The target is a RelE/ParE family toxin from a type II toxin-antitoxin system of Streptomyces, and the binder is a 117-residue nanobody.

The target sequence, which may be one domain of the protein, is: MTYEIIWEPEALAQAERFAKEDPAGVRQVFTAVDHLADDPRPDGAFGSADVLRIHVGVYRVMYEISDQQVRVSVIHLGRVR

The starting nanobody is: QVQLVESGGGLVQAGDSLRLSCAASGRTSFFLTMGWFRQAPGKERERVASIDWLEKSTDYADSVKGRFTISRDNAKRTLYLQMNTLKPEDTAVYYCAASPSSTRTYWGQGTQVTVSS

Computed backbone of the complex, before any changes:
Amino acid sequence: MTYEIIWEPEALAQAERFAKEDPAGVRQVFTAVDHLADDPRPDGAFGSADVLRIHVGVYRVMYEISDQQVRVSVIHLGRVR
Amino acid sequence: QVQLVESGGGLVQAGDSLRLSCAASGRTSFFLTMGWFRQAPGKERERVASIDWLEKSTDYADSVKGRFTISRDNAKRTLYLQMNTLKPEDTAVYYCAASPSSTRTYWGQGTQVTVSS
Repeated sequence: MTYEIIWEPEALAQAERFAKEDPAGVRQVFTAVDHLADDPRPDGAFGSADVLRIHVGVYRVMYEISDQQVRVSVIHLGRVR
Repeated sequence: QVQLVESGGGLVQAGDSLRLSCAASGRTSFFLTMGWFRQAPGKERERVASIDWLEKSTDYADSVKGRFTISRDNAKRTLYLQMNTLKPEDTAVYYCAASPSSTRTYWGQGTQVTVSS
């Protein structure tokens, strides 16, 4: 089962902002987020059943899962440092 | 599912211009990179131009530099290729490609461009 990945506007704006100084790190974020399409609840994800977070390098990605719509929505991207 | 649909191809004369479009439809991922490829009969598919959202950079095949311009409109999720000073050698099926990551690429069905002398 492959989930659709949707980037919310605020999360994309954060990714664009971080990419100005760290394009390689943000590229890794996009790769990790794309893997959620095949495994939306990977080992290391934390939070509630439907709103989860993963770490990718210095970044924390927050996303929401809809199993009924087969969709993952990236709602926030933050930097740990 | 993502679908990419090309348009704007056709039959033109050498020296003419064409503008190709590629629209993403369906439930949409954001695309990190997008590009145009082409395949002439009996030849392998070749990269024509690409655009990288993170680096804010474009890249072109030597054979089209100075004549073709790639651009994208992220709000419309549309990719463009402005093709100026077309030559018979540009005759090919042009394909849109879009990648949400380093490891996944979606392809369109292609649009025919034919340039007669």

The site spans an N-terminal strand and the helices that follow it. It combines a hydrophobic patch (W7, L12, A15, V26, F30) with charged residues (E4, E16, R27, D34, D38). Numbering runs sequentially along each chain, with no antibody scheme, and both chains have an R27 and an F30. Every structure and binding outcome described here is computed rather than measured. Each design is built on, and compared with, the best so far, called the incumbent.

The binder carrying F30L, in CDR1, shows a large loss of predicted affinity. Its phenylalanine lies against target W7, L12 and F30, whereas leucine reaches only the latter two. Binder W53 also loses target A15, and binder E55 loses target P23. The broad aromatic ring probably fills this patch better than a smaller aliphatic group can.

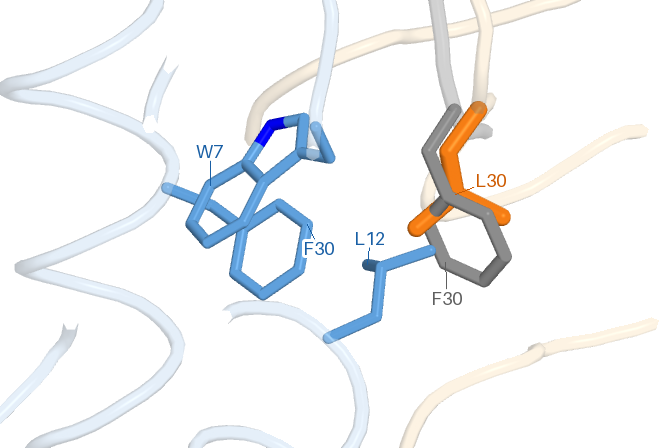
F30L is shown with target W7, L12 and F30, the old side chain in gray, the new one in orange and target residues in blue. Dashes in these pictures mark polar contacts in a single prediction; the text follows the consensus of the predictions, so the two can differ.

In the T33E variant, predicted recognition is far poorer than in the incumbent. This CDR1 threonine only grazes target R27, and glutamate finds no stable partner. Nearby, binder D52 loses its salt bridge to that arginine, L54 moves from target V26 and R27 to E16, and W53 picks up target A19. The added charge appears to displace CDR2.

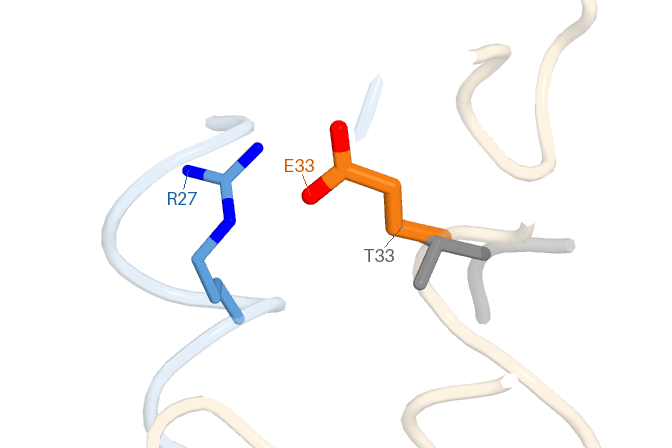
T33E is shown with target R27.

The computed outcome for L32I, also in CDR1, is a gain. Both isomers rest on target F30, but binder L54 now contacts that ring too. The β-branched side chain may let the hydrophobic cluster settle more closely. L32I is carried forward.

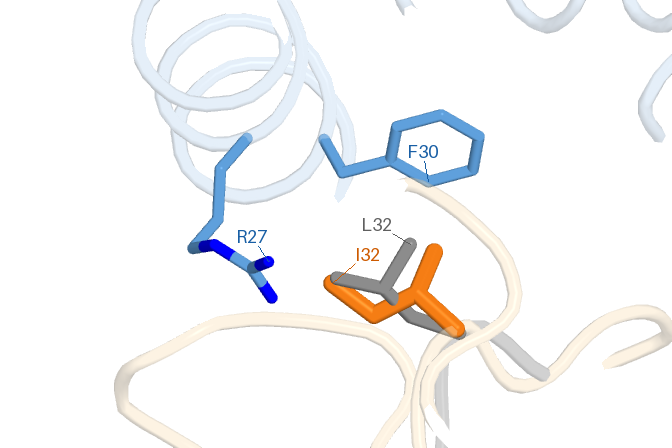
L32I is shown with target R27 and F30.

Between L54I and the incumbent, the predicted advantage goes to the variant. Leucine at this CDR2 position touches target A19, V26, R27 and F30, while isoleucine keeps V26 and R27 and trades the others for P23. Shape may be responsible, although the contacts alone do not explain the gain. L54I is retained.

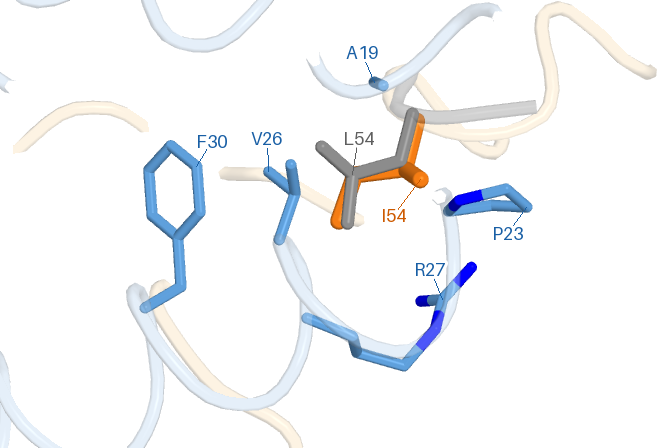
L54I is shown with target A19, P23, V26, R27 and F30.

If S29N is introduced into CDR1, binding is expected to stay about the same. Asparagine preserves the main-chain hydrogen bond with target I5, packs against I6 and W7, and bonds to the W7 backbone. Binder S102, however, loses its backbone hydrogen bond to target T31. With no net benefit, serine stays.

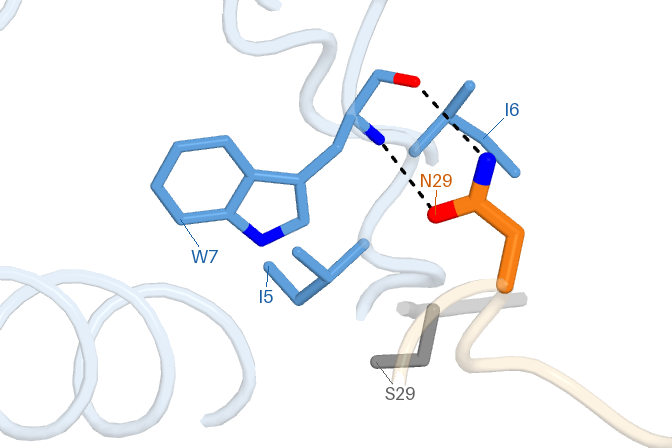
S29N is shown with target I5, I6 and W7.

With I54G, the binder shows a large drop in predicted affinity. Isoleucine covers target P23, V26 and R27, whereas the glycine variant cannot be placed reliably on the target, so its contacts are unknown. Removing the side chain plausibly leaves a nonpolar surface uncovered and loosens CDR2.

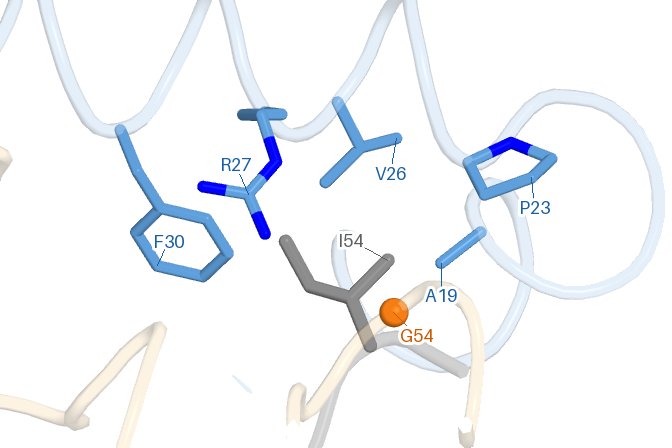
I54G is shown with target A19, P23, V26, R27 and F30.

In the T103E variant, modelled recognition roughly equals the incumbent's. This CDR3 threonine merely brushes target T31 and H35, while glutamate packs against T31 and hydrogen-bonds to H35. The bond from binder S102 to T31 is again lost, perhaps offsetting these additions, and the replacement is not kept.

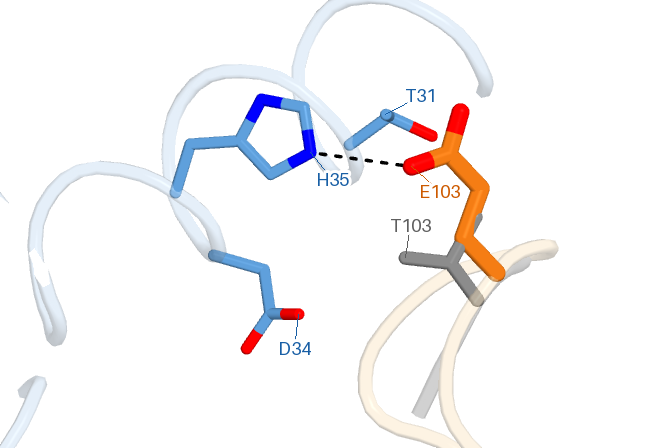
T103E is shown with target T31, D34 and H35.

For S101R in CDR3, the predicted outcome is a heavy loss. Serine sits against target T31 and D34 and hydrogen-bonds to D34. Arginine still touches the aspartate but forms neither that bond nor a salt bridge. Binder I54 gains target F30, but S29 loses its bond to target I5, S102 its bond to T31, and R104 its packing against D34. The long side chain seems too bulky, despite its complementary charge.

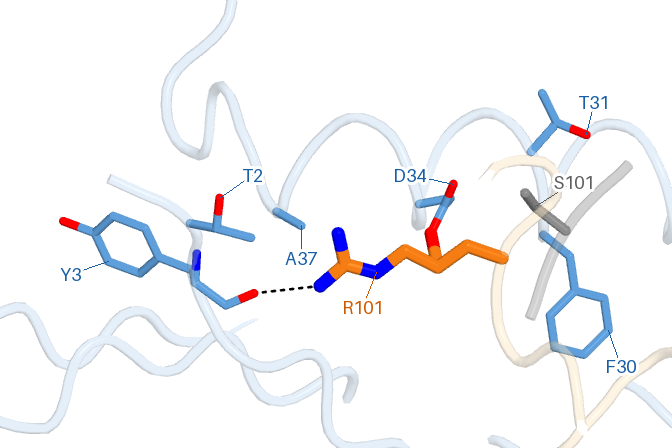
S101R is shown with target T2, Y3, F30, T31, D34 and A37.

Against S101D, the incumbent has the advantage in predicted binding. Aspartate keeps the packing against target T31 and D34, but exchanges the hydrogen bond for a negative charge beside D34, and binder S102 loses its bond to T31. Together, the two replacements suggest that this position needs a small, neutral hydrogen-bond donor.

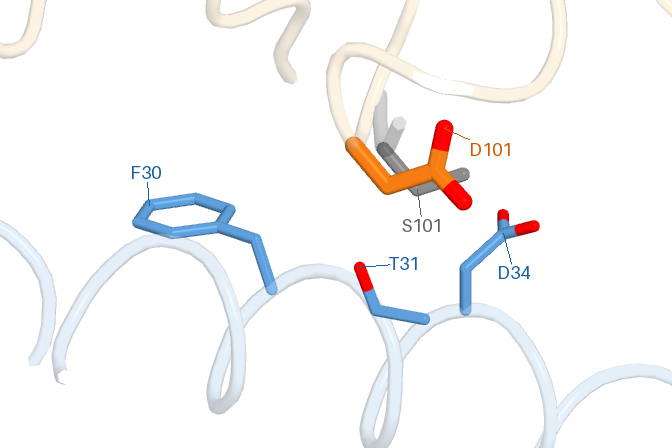
S101D is shown with target F30, T31 and D34.

Introducing R27H into CDR1 is expected to leave binding essentially unchanged. Histidine lies against target E4, as the incumbent's arginine does, although binder S29 loses its main-chain bond to target I5. A full positive charge appears unnecessary here, but arginine remains.

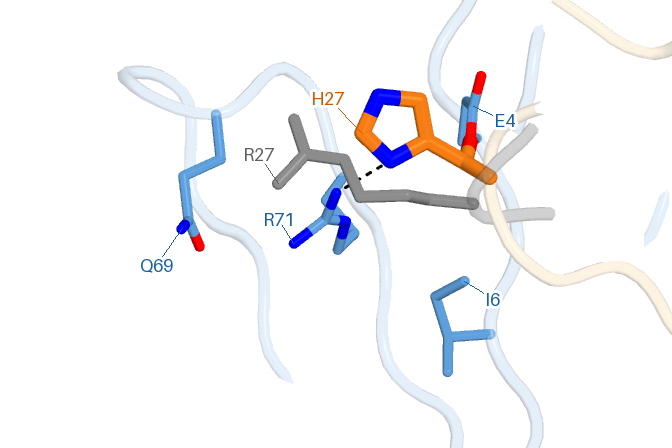
R27H is shown with target E4, I6, Q69 and R71.

The binder carrying T28Y shows a gain in predicted affinity. This CDR1 threonine has only marginal contact with target I5, whereas tyrosine packs against I5 and D34 and hydrogen-bonds to D34. A long ring tipped with a hydroxyl can span strand and helix, which probably outweighs the loss of the bond between binder S102 and target T31. T28Y joins the incumbent.

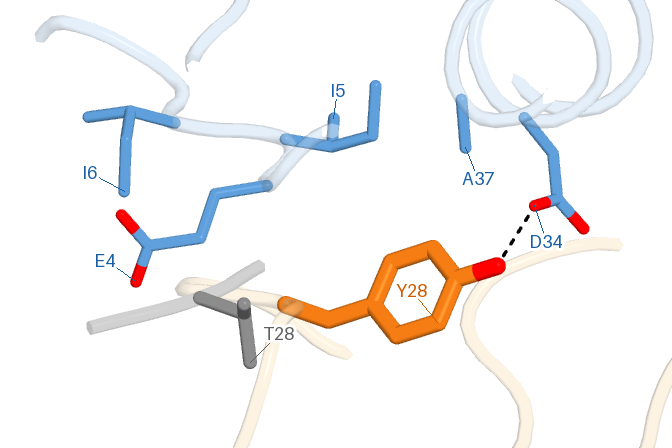
T28Y is shown with target E4, I5, I6, D34 and A37.

In the I54V variant, computed recognition matches the incumbent's. Valine retains target P23 and R27 but no longer reaches V26. A shorter branched side chain apparently suffices where glycine does not, though isoleucine is kept.

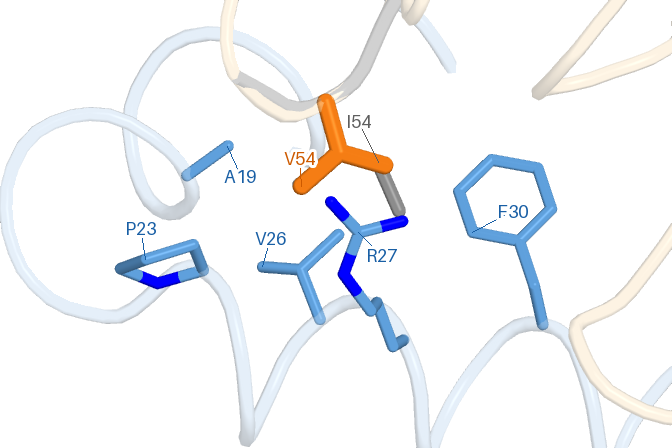
I54V is shown with target A19, P23, V26, R27 and F30.

The predicted outcome for R27M is a wash. In the present incumbent, binder R27 packs against target T2 and E4 and forms a main-chain hydrogen bond with I5. Methionine reproduces all of this without a charge, so packing and backbone geometry seem to be what the position contributes.

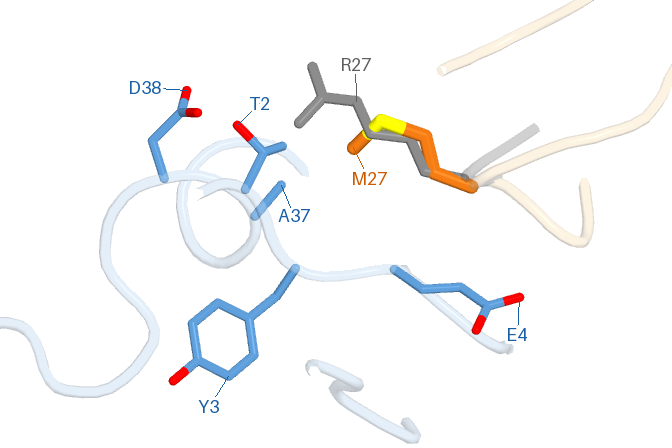
R27M is shown with target T2, Y3, E4, A37 and D38.

D52L and the incumbent tie in modelled binding. This CDR2 aspartate forms a salt bridge with target R27, while leucine has no persistent contact. Binder S102 gains a hydrogen bond to that arginine and I54 gains target F30, although E55 loses target P23. These adjustments may compensate for the missing bridge, and aspartate stays.

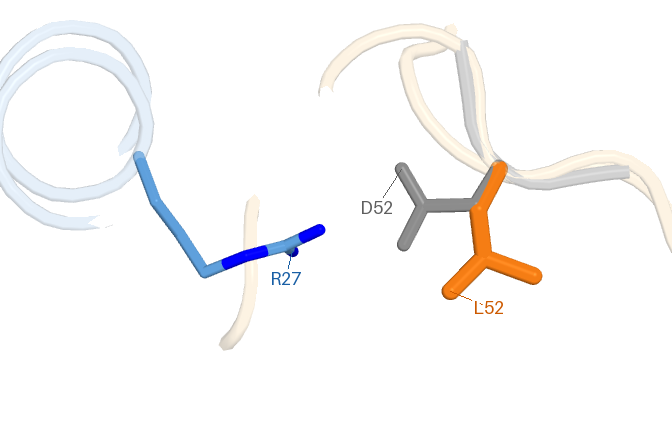
D52L is shown with target R27.

If R27L is introduced, predicted binding remains about level. Leucine gives up target E4 but keeps T2 and the main-chain bond with I5. That bond needs no particular side chain, which may help explain the tolerance here.

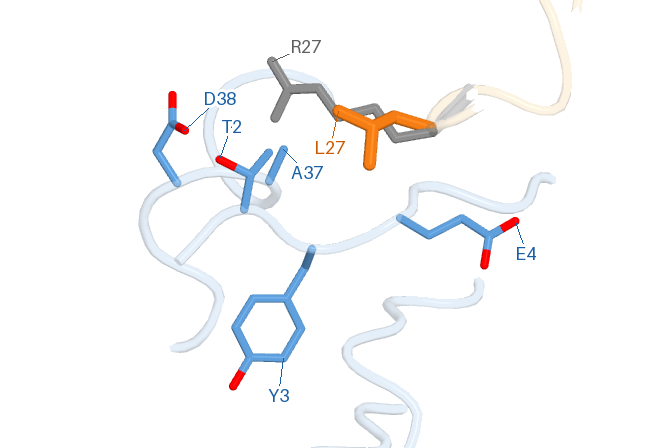
R27L is shown with target T2, Y3, E4, A37 and D38.

The binder carrying R104K, in CDR3, shows no appreciable change in predicted affinity. Arginine packs against target D34 and forms salt bridges with D34 and D38, while lysine keeps only the D34 interactions. The bridge to D38 therefore seems dispensable.

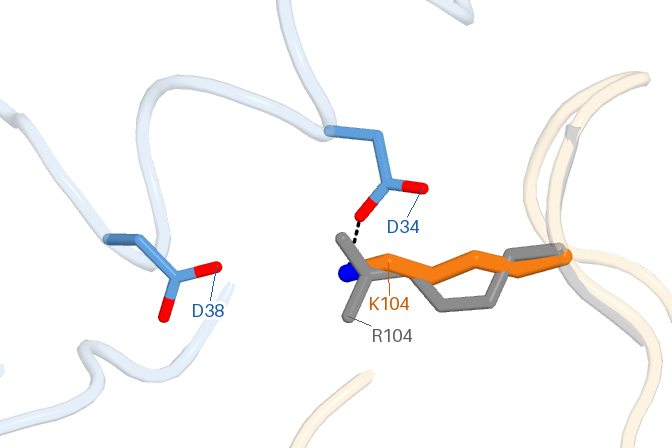
R104K is shown with target D34 and D38.

In the R104N variant, predicted recognition is likewise equal to the incumbent's. Asparagine replaces the packing and both salt bridges with a hydrogen bond to target D34. As with lysine, a polar link to D34 survives and appears sufficient. Arginine is retained.

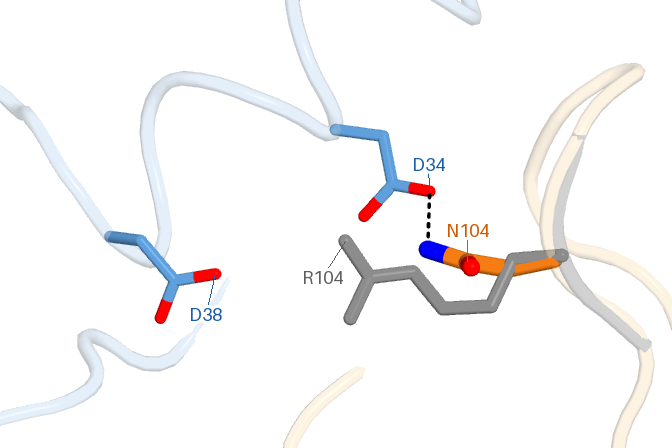
R104N is shown with target D34 and D38.

The best design overall carries T28Y/L32I/L54I. It is predicted to bind far better than the starting nanobody, and its interface is modelled with confidence.

Its sequence is: QVQLVESGGGLVQAGDSLRLSCAASGRYSFFITMGWFRQAPGKERERVASIDWIEKSTDYADSVKGRFTISRDNAKRTLYLQMNTLKPEDTAVYYCAASPSSTRTYWGQGTQVTVSS

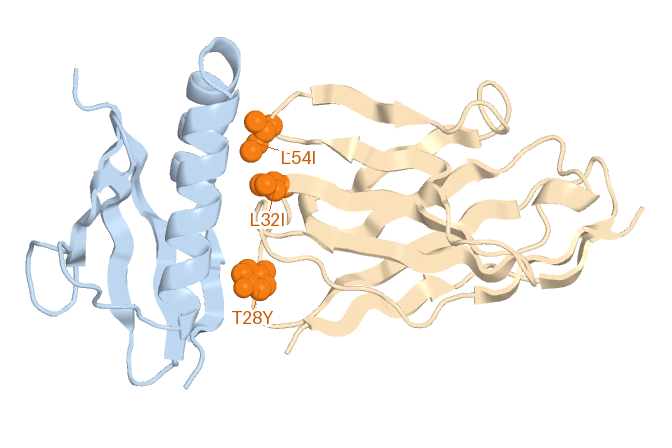
The whole complex is shown with the target in pale blue, the binder in pale orange and the side chains that differ from the start as orange spheres.

For this target, the predictions favor well-fitted hydrophobic coverage of the helices. Binder position 30 does better with phenylalanine than leucine against target L12 and F30, and position 32 prefers isoleucine to leucine. Position 54 calls for a β-branched hydrophobic residue, isoleucine or valine, against target P23 and R27. Binder W53 extends this surface over target A15, E16 and F30, and E55 and K56 pair with target R27 and E16, although none of these binder positions is varied.

Around target D34, the models favor hydrogen-bond donors of suitable size: tyrosine at binder position 28, which also covers target I5, and serine at 101. Binder positions 27 and 29 pair with the target strand through their backbones and tolerate the replacements tried, as do 52, 103 and 104, so individual salt bridges appear to matter less than fit. The changes to avoid are leucine at 30, glutamate at 33, glycine at 54, and arginine or aspartate at 101.